Interviewer: The target is the UPF0235 protein FGU64_12710, with this sequence: MSGPVRPRDDGIDVFVRLTPKSSIDALEGVAEAADGSTHLKARVRAVPEKGAANAALEKLLAKVLGVPLSTVNVVAGGTSRLKTIRITGDAATLAHAVGRLTLG

The starting nanobody is: QVQLVESGGGLVQPGGSLRLSCAASGFTFSSYFMTWVRQAPGKGPEWIATIWGKGNTVYDDSTKGRFTISRDNAKNTLYLQMTSLKPEDTALYYCAKVIFILDSGILRPYYYRGPGTQVTVSS

How does it sit on the target?

Designer: The predictions cannot place it reliably. All the structures and outcomes here are computed from modelled complexes, and none is measured. Residues are numbered sequentially along each chain, without an antibody scheme, and mutations are always in the binder.

Interviewer: What does F33E+F100I do?

Designer: It ranks worse than the start. CDR1 trades an aromatic ring for a negative charge, and CDR3 trades one for a branched side chain. With neither design reliably placed, no contact explains the result.

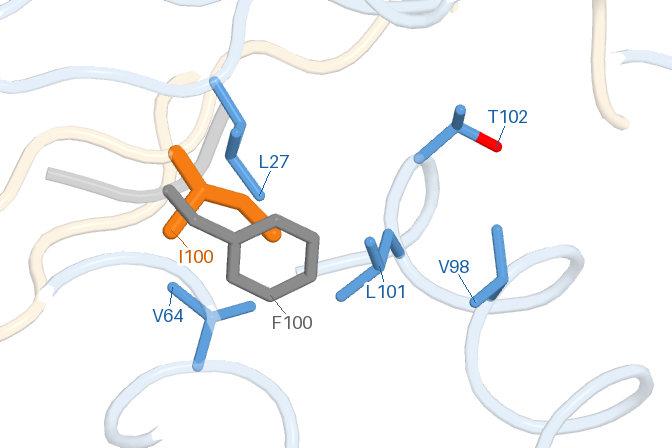
F100I near target Leu27, Val64 and Leu101, with the old side chain gray, the new one orange and target residues blue. Only one of the repeated predictions is pictured each time, with dashes for its possible hydrogen bonds; only those that persist from model to model count as bonds in the text.

Interviewer: And V58A+L107I?

Designer: This also ranks worse. It shortens a hydrophobic side chain in CDR2 and shifts a branch point in CDR3, and the placement stays uncertain.

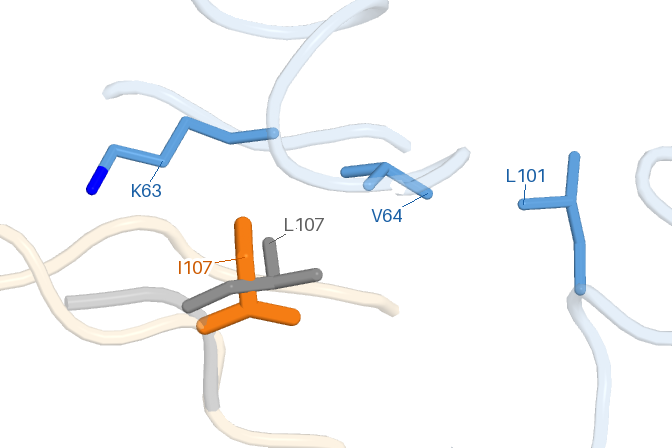
L107I beside target Lys63, Val64 and Leu101.

Interviewer: What about I99K+L102Y, both in CDR3?

Designer: The variant ranks worse than the start. Two aliphatic residues give way to a positive charge and a bulky phenol, still without a dependable complex to interpret.

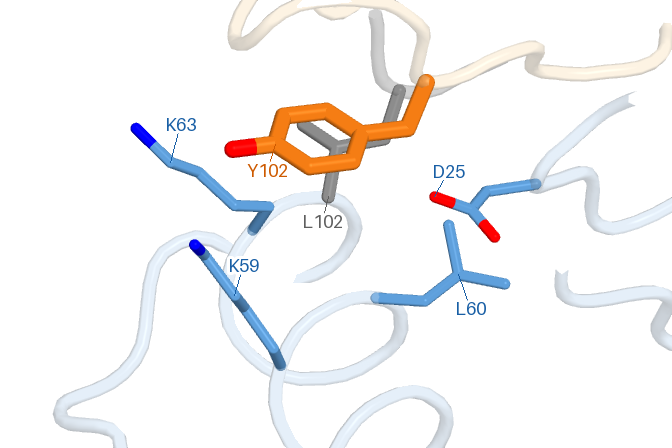
L102Y with target Asp25, Lys59, Leu60 and Lys63.

Interviewer: How does S31L+I99F fare?

Designer: It ranks worse. Extra hydrophobic bulk in CDR1 and CDR3 does not settle the binder, and the two effects cannot be separated.

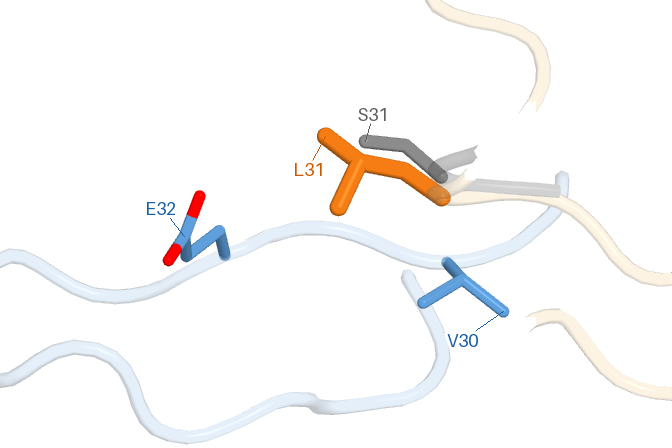
S31L near target Val30 and Glu32, with the old binder laid onto the new pose.

Interviewer: And I99V+L102T?

Designer: Worse again, so the start remains the working design. Both CDR3 side chains shrink and one gains a hydroxyl, but the binder's position is still unresolved.

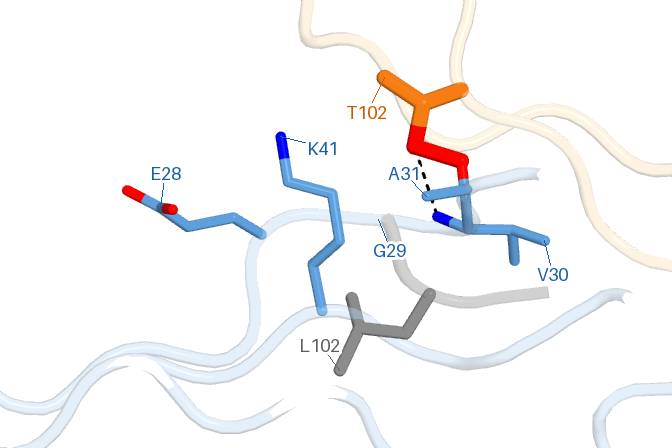
L102T near target Glu28, Val30 and Lys41, with the old binder overlaid on the new pose.

Interviewer: What happens with G55D+Y110L?

Designer: It ranks better and becomes the working design. The binder now has a defined position, yet neither Asp55 in CDR2 nor Leu110 in CDR3 consistently meets the target. Replacing a flexible glycine and a large tyrosine may act indirectly, through loop shape.

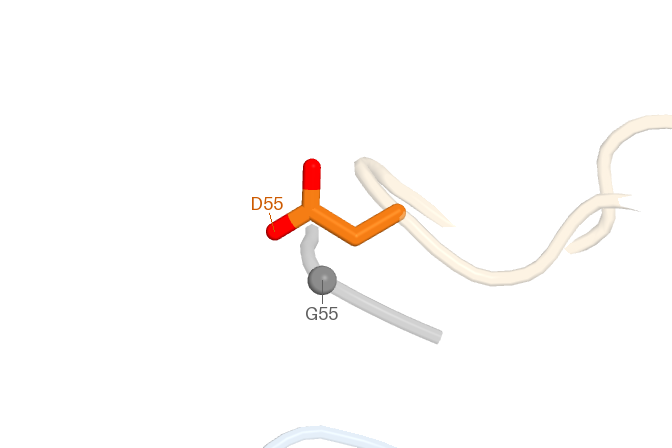
G55D, with no target residue close enough to draw.

Interviewer: From there, what does W52Y+L102W do?

Designer: It ranks far worse. In the working design, binder Trp52 in CDR2 rests against target Pro4, Leu40 and Val98. Binder Leu102 forms a backbone hydrogen bond with target Asp25 and lies against the target helix at Lys59, Leu60 and Lys63. The variant loses its reliable placement, perhaps because a hydroxyl suits the first patch poorly or tryptophan crowds the second.

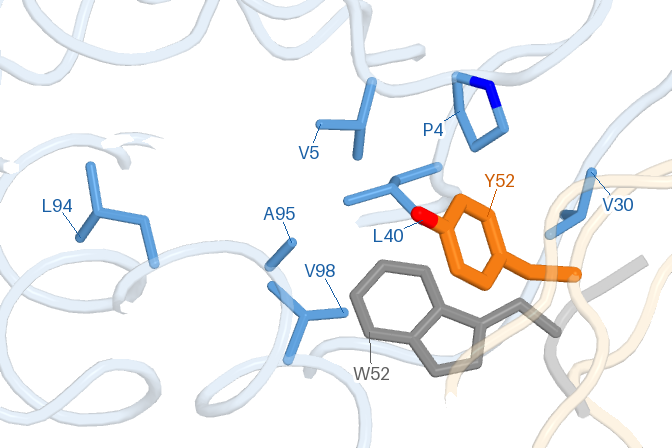
W52Y among target Pro4, Val30, Leu40 and Val98.

Interviewer: And F29I+I99T?

Designer: It ranks about the same and is not kept. Binder position 29 in CDR1 has no lasting contact either way. Threonine at 99, branched like isoleucine, still leans on target Glu28. A new hydrogen bond from the binder's Gly105 backbone to target Lys63 brings no evident net gain.

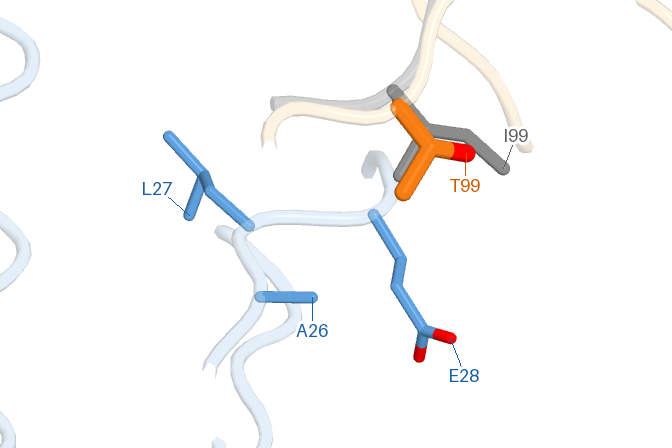
I99T beside target Ala26, Leu27 and Glu28.

Interviewer: What about F29V+S104G?

Designer: This ranks better and is carried forward. Neither position steadily engages the target, before or after. The bond from binder Gly105 to target Lys63 appears here too, and binder Thr50 meets target Thr102, while binder Trp52 leaves target Leu40. Glycine might ease a turn in CDR3, but the contacts give no clear cause.

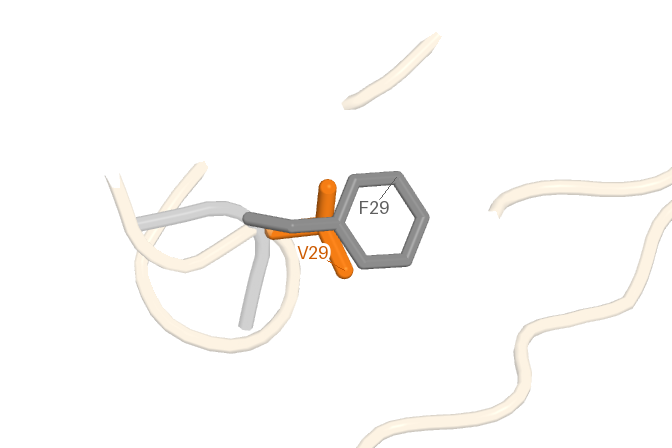
F29V, with no target residue near enough to show.

Interviewer: How does W52F+Y111L compare?

Designer: It ranks far better, giving a new working design. Where binder Trp52 met target Val30 and Val98, Phe52 nestles among target Pro4, Val5, Val30 and Leu40. A smaller, wholly nonpolar ring plausibly fits this hydrophobic patch better. In CDR3, Tyr111 only grazed target Leu103 and Gly104, and Leu111 grazes target Thr102. Binder Phe33, Phe100 and Pro109 also gain contacts, so the credit belongs to the pair.

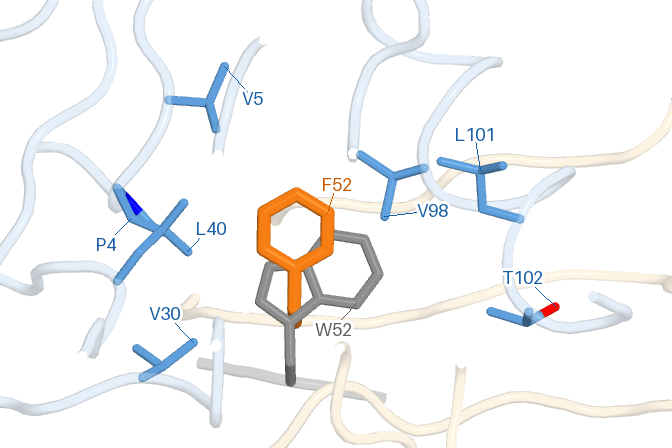
W52F among target Pro4, Val5, Val30, Leu40 and Val98.

Interviewer: And S30N+S31L, in CDR1?

Designer: That ranks far better, and both mutations stay. Local contacts are unchanged: binder residue 30 brushes target Val30, and binder residue 31 bonds to it backbone to backbone. Farther away, binder Phe33 shifts from target Val98 to Gly99, and framework Pro45 and Trp47 reach target Leu103 and Leu101, respectively. The larger side chains may subtly reseat the binder. S31L also appeared in an earlier losing pair, so it is no guarantee alone.

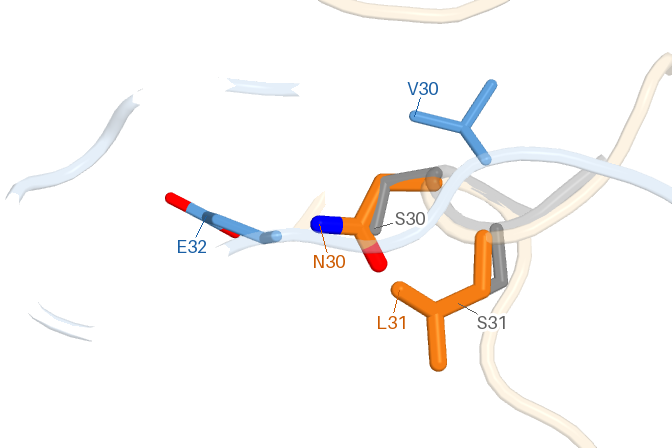
S30N and S31L near target Val30 and Glu32.

Interviewer: What comes of Y32K+K54V?

Designer: The pair ranks far worse. In CDR1, residue 32 keeps faint contact with target Glu28 and Gly29 but loses Val30. In CDR2, residue 54 drifts from skimming target Ser2 and Gly3 to skimming Thr38. The framework's new contacts with the two target leucines disappear, suggesting that changes in charge or shape at the rim can disturb the whole fit.

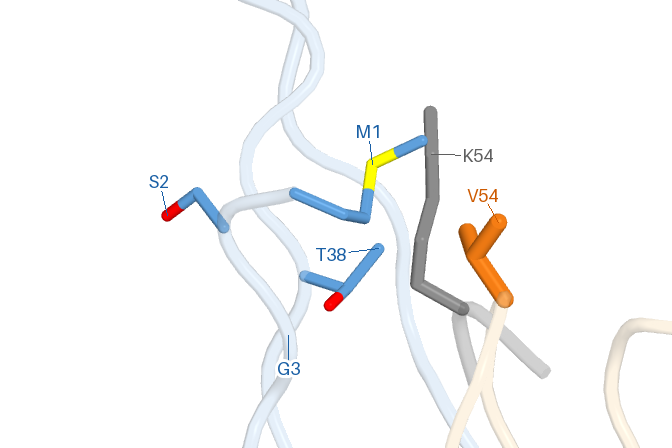
K54V with target Met1, Ser2, Gly3 and Thr38.

Interviewer: And Y32D+L102F?

Designer: It ranks far worse, and the binder can no longer be placed with confidence. Aspartate replaces a tyrosine near target Glu28, where it could be repelled. Phenylalanine may also be too bulky for leucine's place against target Leu60 and Lys63.

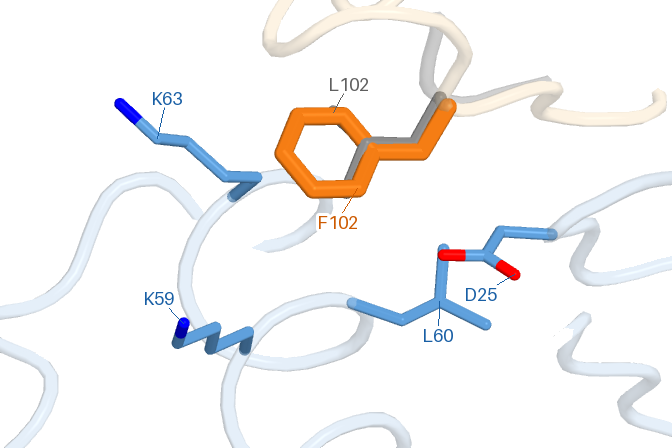
L102F beside target Asp25, Lys59, Leu60 and Lys63.

Interviewer: What does V58L+I99N give?

Designer: A variant that ranks far worse. Binder Val58 lies against target His96, Gly99 and Arg100, whereas the longer leucine meets Ala95 and Val98. Polar Asn99 only skims target Leu27 and Glu28, where binder Ile99 sat firmly against Glu28. Framework Trp47 also loses target Arg100 and Leu101, consistent with a shifted fit.

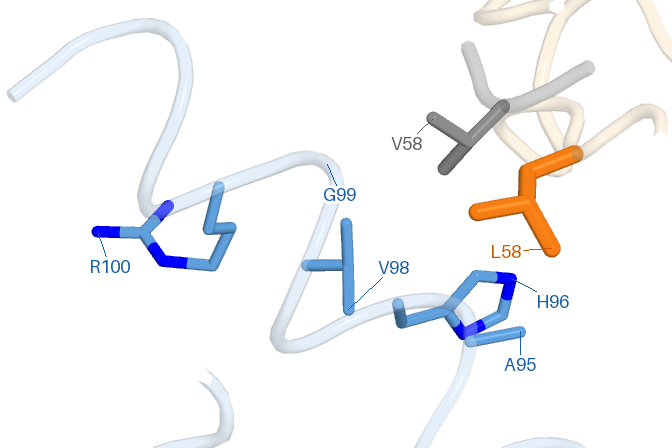
V58L near target Ala95, His96, Val98, Gly99 and Arg100.

Interviewer: How about N30H+L102Q?

Designer: This too ranks far worse. Binder His30 adds a light touch on target Glu32, and binder Gln102 keeps leucine's backbone bond and helix contacts, so local contacts explain little. A polar amide may suit target Leu60 poorly. Elsewhere, binder Phe33 and Pro45 lose contacts.

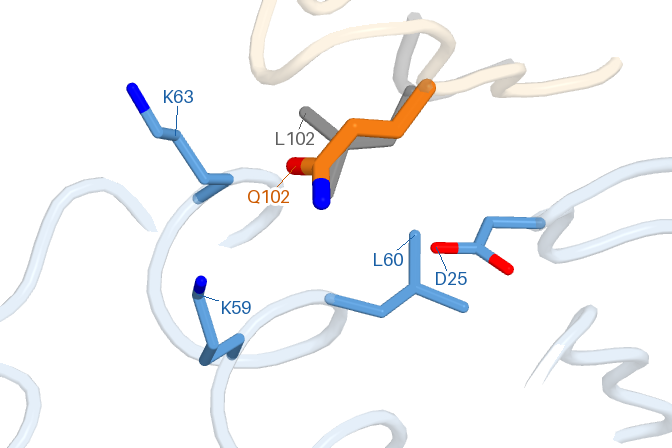
L102Q with target Asp25, Lys59, Leu60 and Lys63.

Interviewer: And L31I+G105K?

Designer: It ranks far worse, although the backbone hydrogen bonds to target Val30 and Lys63 both survive. Isoleucine branches closer to the backbone, while lysine removes glycine's flexibility and brings positive charge near a target lysine. Either might unsettle the fit, and binder Thr50 does lose its hydrogen bond to target Gly99.

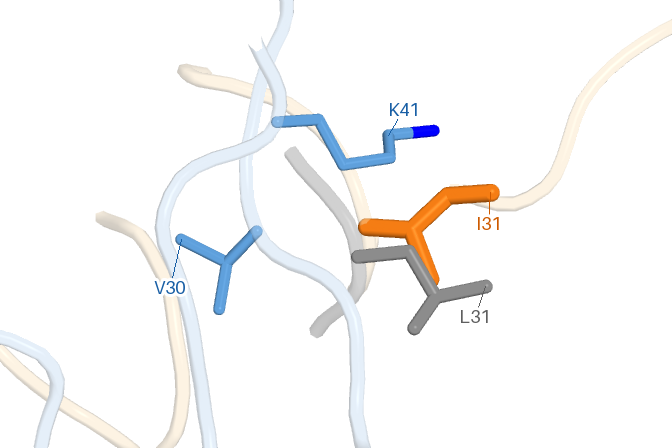
L31I near target Val30 and Lys41.

Interviewer: What about L102D+G105E?

Designer: The variant ranks far worse. Binder Asp102 forms a salt bridge with target Lys63, but gives up target Leu60 and sits close to the like charge of target Asp25. Binder Glu105 merely brushes Lys63, without glycine's backbone bond. The salt bridge apparently cannot offset these costs.

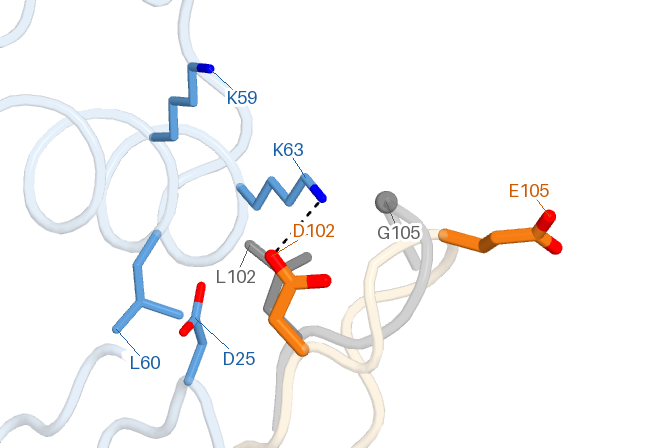
L102D and G105E beside target Asp25, Lys59, Leu60 and Lys63.

Interviewer: Which design is best overall?

Designer: The one carrying F29V+S30N+S31L+W52F+G55D+S104G+Y110L+Y111L. It ranks far better than the start and has a confidently predicted interface. Its sequence is: QVQLVESGGGLVQPGGSLRLSCAASGFTVNLYFMTWVRQAPGKGPEWIATIFGKDNTVYDDSTKGRFTISRDNAKNTLYLQMTSLKPEDTALYYCAKVIFILDGGILRPLLYRGPGTQVTVSS

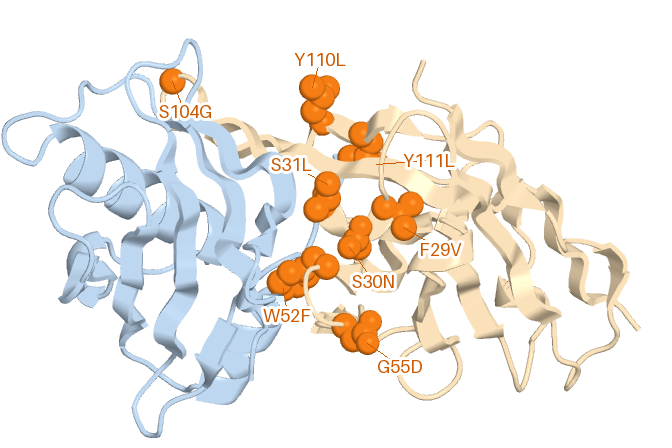
The whole final complex, target pale blue and binder pale orange, with side chains that differ from the start as orange spheres.

Interviewer: So what does this target want from a binder?

Designer: The predictions favor backbone pairing surrounded by well-fitted hydrophobic side chains. Binder Leu31, Phe100 and Leu102 hydrogen-bond to the target's strand backbone at Val30, Leu27 and Asp25, respectively. Binder Phe52 fills the patch around target Pro4, Val5 and Leu40, with the ring of binder Phe33 alongside. Binder Leu102 and Leu107 lie against the helix around target Lys63, to which binder Gly105 bonds.

Near the target's C terminus, they favor compact binder residues, Thr50 and Val58, around target Gly99. Target Leu101 and Leu103 are covered by nonpolar CDR3 side chains and by framework Val37, Pro45 and Trp47.

What to avoid is less certain, because every mutation comes paired. Still, every variant replacing binder Leu102 with an aromatic, polar or charged residue ranks worse. The predictions also disfavor variants with a charge at binder position 32 or 105, tyrosine at 52, or a longer or shorter side chain at 58.